# Designing a nanobody against an AraC-type DNA-binding protein

The target is an AraC-type DNA-binding domain-containing protein from Eubacteriales, and the sequence may cover just one domain.

Target: MIEKTIGRMPAPGEAVTSGTGRKNSAGTYIVRKAVKYIQENYRNRLTLAVVAEQLFVSQWHLSKLINWYTGNSFSELLNQVRIEEARKLLKDPKRRVGDIAVEVGFSDSAHFCHVFKRQIGISAGEYRNRVMKGLIDEESEEV

Starting nanobody: EVQLVESGGGLVQAGGSLRLSCVASGINLDDYLLAWYRQPPGNERDWVATILGVVTNSADSVKGRFTVSRDNAKNTLYLQMNSLEPEDTATYYCWDFESRIWGQGTLVTVSS

This is the structural model for those sequences.
């Protein structure tokens, strides 16, 4: 079943979003704006409804576009953004892992730890240990 | 206008690693939805991985072995390919969903 979600990605040249006519670039534009809005607002309680309202599209349309172009649900997309920001904060030894979870927008530290390990492959604590020992280099941040 | 140029392909033994590059011009990689695709000999193009900003996704067949990253200063998208298998043999393409532009492709051959 999970493999079928990935199989939804269009083949190039065949991935015409024919239902939108000549609006193919509009679909990618909407998804780009959604990701940018999430990157600017991830710390707050953020829902598909809020983002859809900001982009003047229905929730259904936005959900479909996110899934079609990224293979993710809205909640998966939000979690990815939050975990990437958490990686940056883990470089600061003064910040507790639990405080980082709250700062990046998780209401539940257990959920944060689970999502972090799933996405990064190791626990947040182990990630920090490796960064502190110079075993992991961080990429430069986009501005 | 938009150009994508792949490089870094070659011959490698099974279990080996390669790093592919896709140099872009005419677009800003961190703002655009980009993908890696591959075309095995005699077959259709298969999706490999997608990136938009910090958000990535990859095909189950390469998950855990391939990692997408980027270098914004060089406007370059990377595909780090580890634990290569003969089934990974293909021409690898960079794709921009908005402009619908392909790169020319770079051939990866994995020998047993």
């Amino acid at each position: 079943m999970i493999e079928k979600t990935i199989g939804r990605m269009p083949a190039p040249g065949e991935a015409v979003t024919s239902g939108t006519g000549r609006k193919n670039s509009a679909g990618t534009y909407i998804v780009r704006k959604a990701v940018k809005y999430i990157q600017e607002n991830y710390r707050n309680r953020l829902t598909l409804a809020v983002v859809a309202e900001q982009l003047f599209v229905s929730q259904w349309h936005l959900s479909k576009l996110i899934n079609w172009y990224t293979g993710n649900s809205f909640s998966e997309l939000l979690n990815q953004v939050r975990i990437e920001e958490a990686r940056k904060l883990l470089k600061d030894p003064k910040r507790r892992v639990g405080d980082i979870a709250v700062e990046v927008g998780f209401s539940d530290s257990a959920h944060f730890c689970h999502v972090f390990k799933r996405q990064i492959g190791i626990s947040a604590g182990e990630y920090r240990n490796r960064v502190m020992k110079g075993l992991i280099d961080e990429e430069s941040e986009e501005v | 206008e938009v150009q994508l140029v792949e490089s870094g392909g070659g011959l490698v033994q099974a279990g080996g690693s390669l790093r592919l590059s896709c140099v872009a011009s005419g677009i800003n990689l961190d703002d655009y939805l980009l993908a890696w695709y591959r075309q095995p000999p005699g077959n259709e193009r298969d999706w490999v991985a997608t990136i938009l900003g910090v958000v990535t996704n990859s095909a189950d067949s390469v998950k855990g072995r391939f990692t997408v990253s980027r270098d914004n200063a060089k406007n370059t998208l990377y595909l780090q390919m580890n634990s290569l298998e003969p089934e990974d043999t293909a021409t690898y393409y960079c794709w921009d969903f908005e402009s619908r532009i392909w790169g020319q492709g770079t051939l990866v051959t994995v020998s047993s």

The site combines a helical surface, including target V31, R32, V35, Y69, T70, L77, Q80, V81 and E84, with loop residues such as M9, P10, P12 and E142. The nanobody meets it with all three CDRs and part of its framework. Numbering is sequential along each chain and follows no antibody scheme.

Every structure and outcome here comes from computation, and no affinity has been measured. Each trial makes a mutation in the nanobody and compares it with the parent, the best design so far.

## Trial 1: N57S

In CDR2, N57 hydrogen-bonds to the backbone of target T70. Shortening it to serine is predicted to be harmless but no improvement, so the parent stays. S57 keeps the bond, and a shift in pose brings nanobody W47 against target G7. Either polar side chain seems able to reach this backbone.

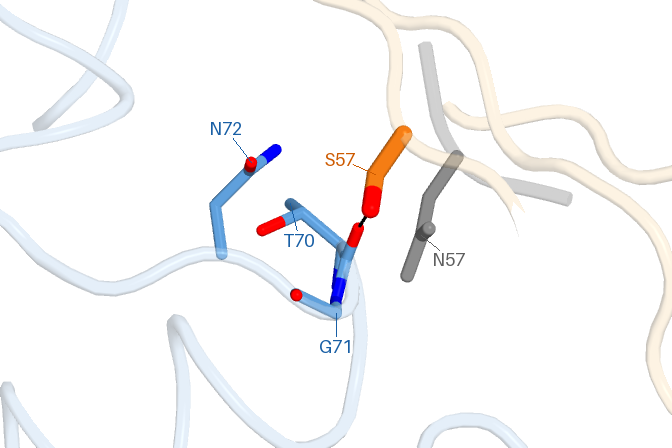
N57S near target T70, G71 and N72, with the old side chain gray, the new one orange and target residues blue. These views use one predicted model apiece and draw its polar contacts as dashes; a bond that most other predictions lack is treated as absent in the text.

## Trial 2: W95F

W95, at the base of CDR3, only grazes target P12 and G13. Phenylalanine here is predicted to be neutral and is not kept. The pose adjusts and F95 rests against P12, suggesting that the smaller ring is an adequate substitute.

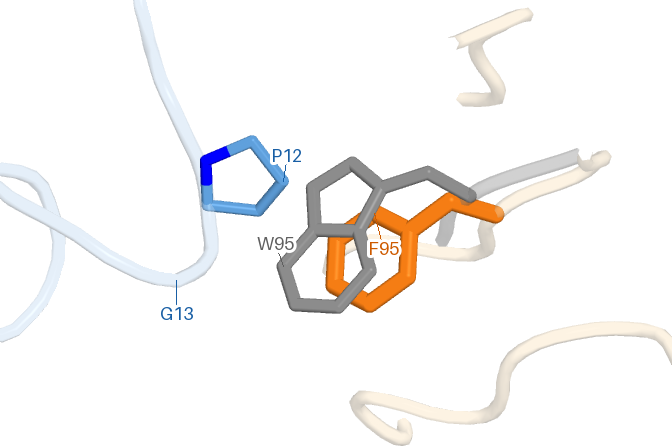
W95F with target P12 and G13.

## Trial 3: L33Y

L33 in CDR1 lies against the ring of target Y69. Changing it to tyrosine is predicted to be harmful, and the parent is retained. The variant cannot be placed reliably on the target. A rigid ring may be too bulky for the space beside Y69.

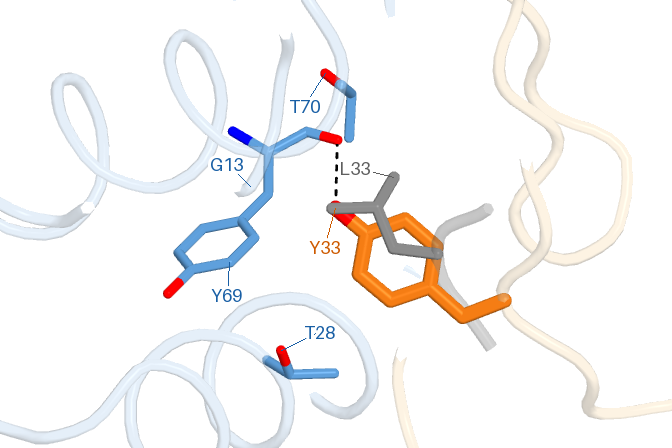
L33Y with target G13, T28, Y69 and T70.

## Trial 4: L52W

L52 in CDR2 nestles among V31, R32 and V35 on a target helix. Tryptophan is predicted to destabilize the complex severely and is discarded. No dependable binding arrangement emerges. The indole is largely nonpolar, so its size and shape are the likelier problem.

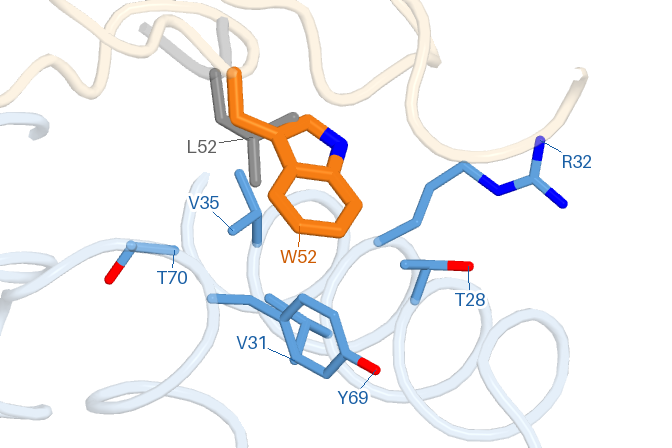
L52W among target T28, V31, R32, V35, Y69 and T70.

## Trial 5: V54D

V54, also in CDR2, contacts target V81 and E84. The prediction for aspartate is a large loss of stability, so valine stays. The variant's position is uncertain. It probably gives up nonpolar contact with V81, and a negative charge beside E84 could add repulsion.

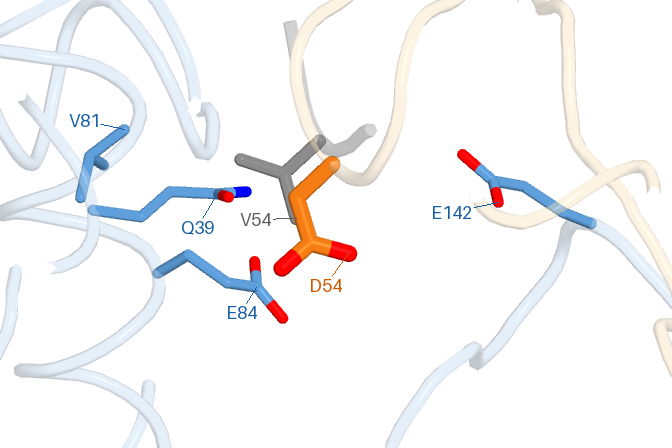
V54D near target Q39, V81, E84 and E142.

## Trial 6: L52H

Histidine now replaces the leucine that covers target V31, R32 and V35. This mutation is predicted to be very harmful and is dropped. The model finds no convincing placement. Although smaller than tryptophan, histidine is flat and polar, plausibly a poor match for the target's valines.

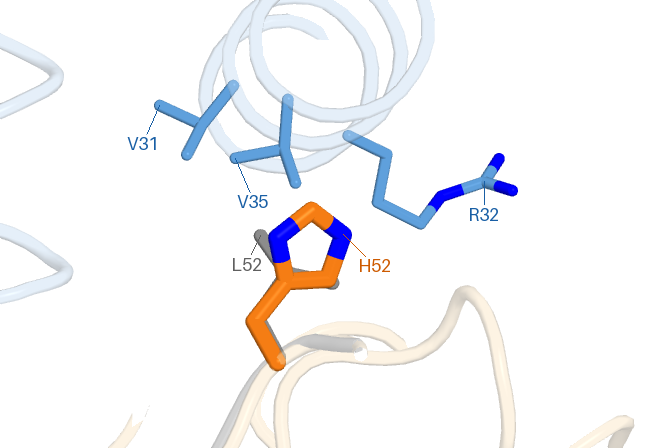
L52H laid onto the parent's pose, beside target V31, R32 and V35.

## Trial 7: L52R

Arginine takes the place of L52 against target V31, R32 and V35. It is predicted to destabilize the complex strongly, leaving the parent in place. Again the docking is unreliable. A positive charge near R32 may hurt, but the three substitutions together suggest a broader need for a compact aliphatic side chain.

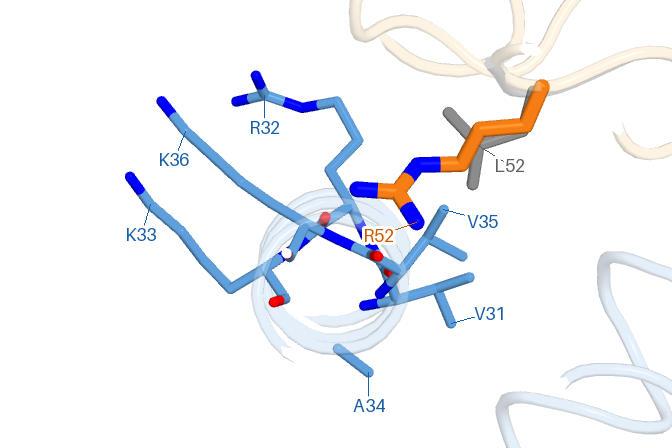
L52R laid onto the parent's pose, along target residues V31 to K36.

## Trial 8: V55T

V55 in CDR2 leans on target L77. Threonine, which swaps one methyl group for a hydroxyl, is predicted to be highly harmful and is not adopted. No trustworthy complex is modelled. With the shape nearly unchanged, the likely cost is putting a polar group against a hydrophobic surface.

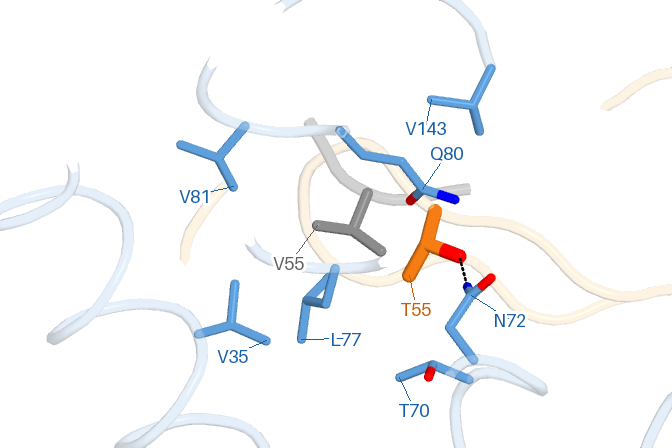
V55T with target V35, T70, N72, L77, Q80, V81 and V143.

## Trial 9: V54T

The same swap is made at V54, which touches target V81 and E84. Marked destabilization is predicted, and the parent stands. The variant has no well-defined position. Threonine is uncharged and shaped like valine, so added polarity alone appears enough to upset this contact.

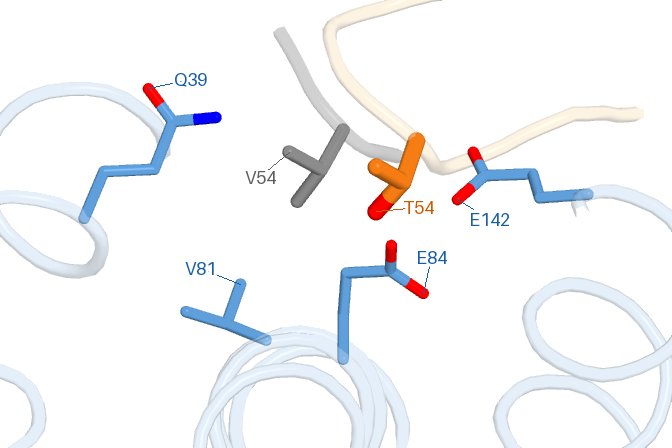
V54T near target Q39, V81, E84 and E142.

## Trial 10: R100Y

R100 in CDR3 makes only glancing contact with target A15 and N24. Tyrosine is predicted to make little difference, so arginine remains. The pose moves, and Y100 just brushes N24. This position seems too peripheral for either side chain to matter much.

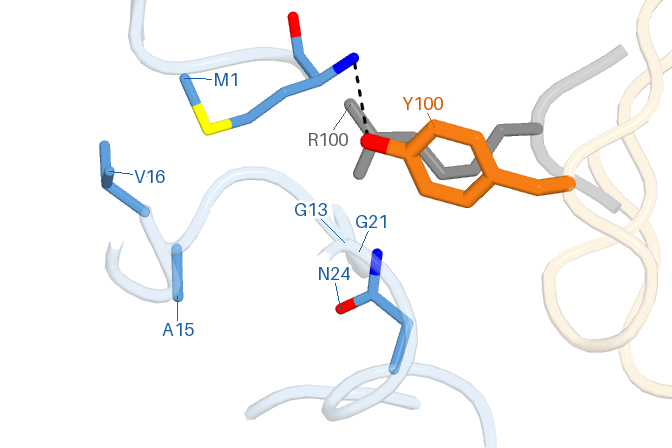
R100Y with target M1, G13, A15, V16, G21 and N24.

## Trial 11: V54S

Serine replaces the valine facing target V81 and E84. It is predicted to be very harmful and is set aside. The binding arrangement is unresolved. Aspartate, threonine and serine all reduce the nonpolar surface offered to V81, which is probably their shared weakness.

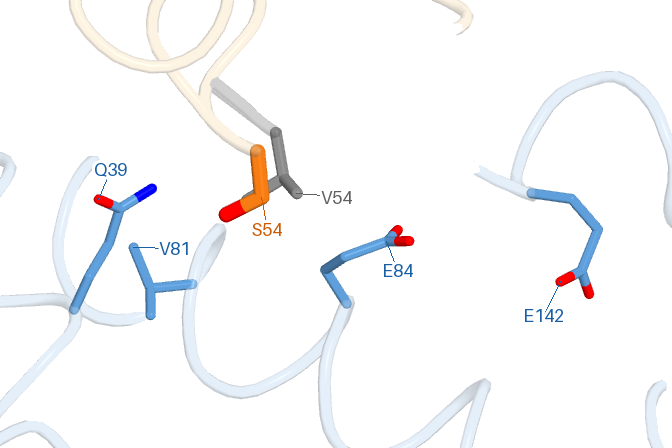
V54S near target Q39, V81, E84 and E142.

## Trial 12: L33T

L33, the neighbor of target Y69, becomes threonine. The mutation is predicted to destabilize the complex, so leucine stays. No reliable placement is found. Where tyrosine may be too bulky, threonine may be too short and polar to cover the target's ring.

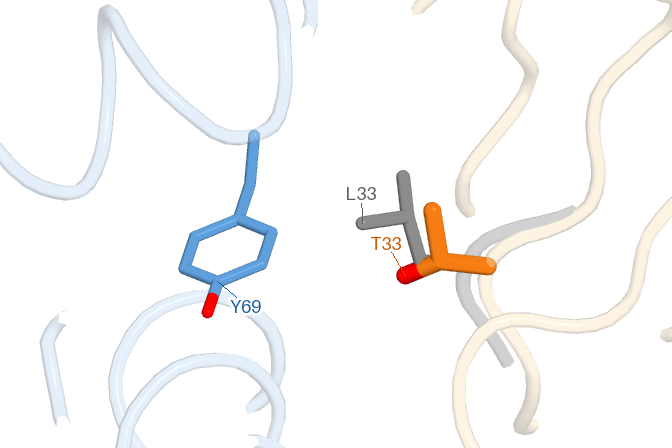
L33T beside target Y69.

## Trial 13: L33M

Methionine is tried in place of L33 against target Y69. This change is predicted to be harmless, without displacing the parent. In a shifted pose, M33 contacts target V31 as well as Y69, and nanobody F97 reaches target T28. Flexible, nonpolar and close to leucine in size, methionine appears to fit where tyrosine and threonine do not.

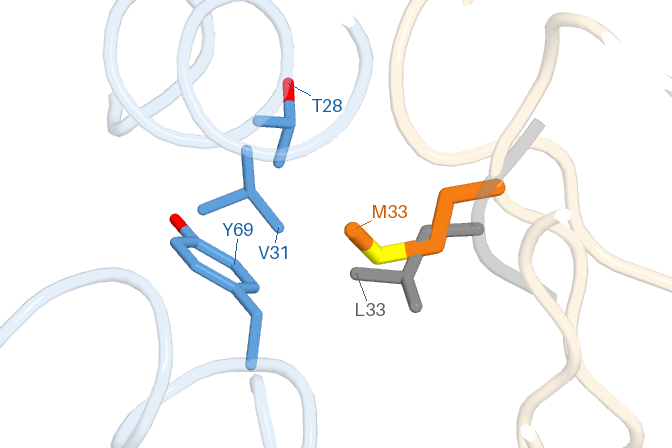
L33M with target T28, V31 and Y69.

## Trial 14: F97K

F97 in CDR3 sits against target P10 and Y69. Lysine is predicted to destabilize the complex greatly and is rejected. Where the variant would bind is unclear. A charged, flexible chain probably cannot replace the flat surface that phenylalanine presents to those rings.

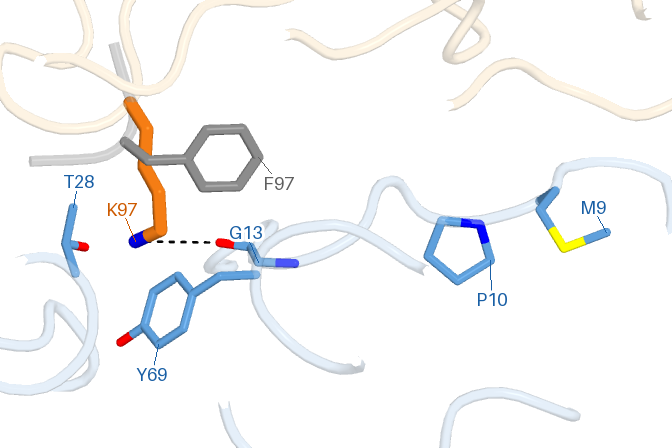
F97K with target M9, P10, G13, T28 and Y69.

## Trial 15: Y32F

Nanobody Y32, in CDR1, rests on target R32. Removing its hydroxyl is predicted to leave stability about the same, and the parent is unchanged. F32 still meets R32, while a shift brings nanobody T50 against target M9. The hydroxyl therefore seems dispensable.

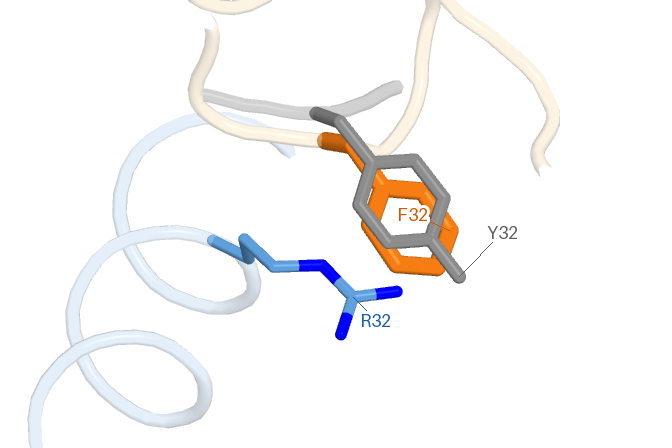
Nanobody Y32F beside target R32.

## Trial 16: T56K

T56 in CDR2 hydrogen-bonds through its backbone to target Q80. Lysine is predicted to stabilize the complex substantially, and this variant becomes the parent. K56 keeps the same backbone bond, and the pose shifts. These contacts do not explain the gain. A positive charge might suit the target's acidic C-terminal tail, but no new salt bridge appears.

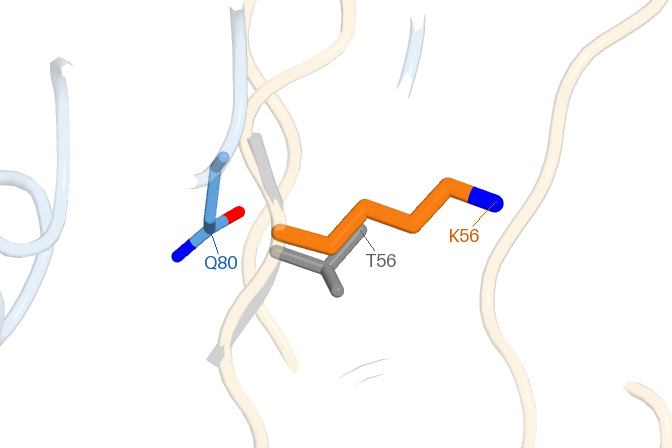
T56K beside target Q80.

## Trial 17: F97Y

In the parent carrying K56, F97 still contacts target P10 and Y69. Adding a hydroxyl is predicted to be harmless but brings no clear benefit, so it is not carried forward. Y97 keeps both contacts, and nanobody S69 now touches target E142. Set against the lysine result, this suggests that the aromatic ring is what counts.

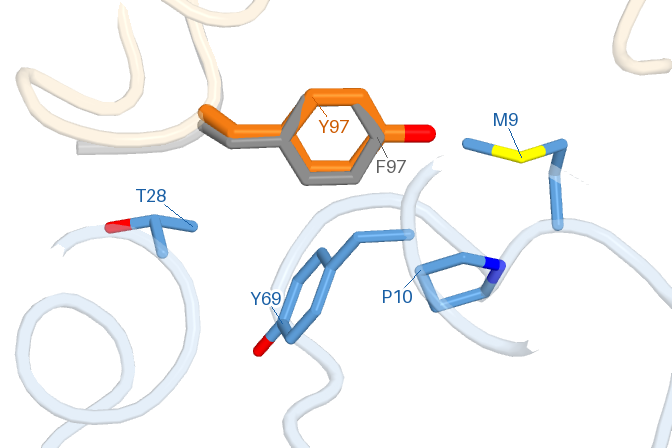
F97Y with target M9, P10, T28 and Y69.

## Trial 18: N57G

In the current parent, N57 hydrogen-bonds to the backbone of target T70 and G71. Glycine, which removes the side chain, is predicted to be helpful, and the variant becomes the parent.

G57 only skims target T70 and N72, but the nanobody resettles. Its L33 gains contact with target T28, its W47 meets target T70, and its T50 hydrogen-bonds to the backbone of target Y69. Nanobody Y32 loses contact with target R32. Glycine's small size or backbone freedom may permit a fit that asparagine and serine do not, though serine was tested in a different parent.

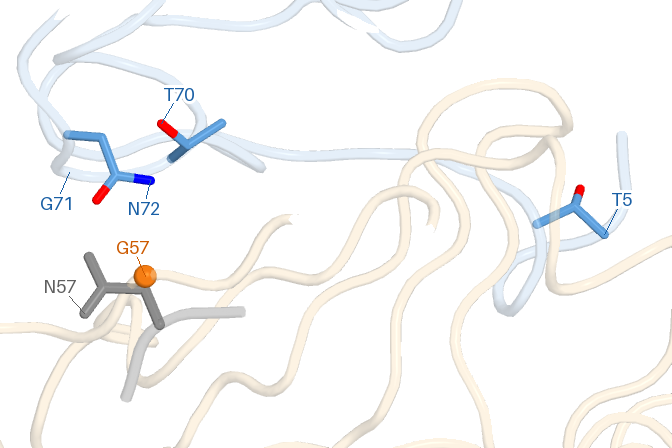
N57G with target T5, T70, G71 and N72.

## The best design

The best design carries T56K+N57G. It is predicted to form a much more stable complex than the starting nanobody, and its interface is modelled with confidence.

Final nanobody: EVQLVESGGGLVQAGGSLRLSCVASGINLDDYLLAWYRQPPGNERDWVATILGVVKGSADSVKGRFTVSRDNAKNTLYLQMNSLEPEDTATYYCWDFESRIWGQGTLVTVSS

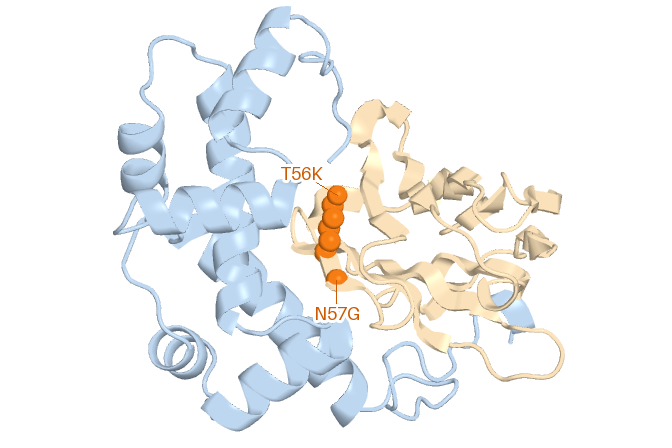
The final complex, with the target pale blue, the nanobody pale orange and side chains that differ from the start shown as orange spheres.

## What this target wants from a binder

The predictions favor a compact hydrophobic core in CDR2. In the final model, nanobody L52 covers target V31, R32 and V35, V54 meets target V81, E84 and V143, and V55 lies against target V35, T70 and L77. Around target Y69, they favor a medium-sized nonpolar side chain at nanobody position 33, leucine or methionine, and an aromatic ring at 97, phenylalanine or tyrosine.

Beside that core, the predicted preference is for lysine at 56 and glycine at 57. In the final model, K56 bonds through its backbone to target N72 and Q80, and also contacts and hydrogen-bonds to target V143. Salt bridges join nanobody E98 to target R32 and nanobody R19 to target E142, though no trial tests their importance. Nanobody positions 32, 95 and 100 tolerate the aromatic replacements tried, with no predicted gain.

The predictions argue against bulky or polar residues at 52, even mildly polar ones at 54 and 55, tyrosine or threonine at 33, and lysine in place of the ring at 97.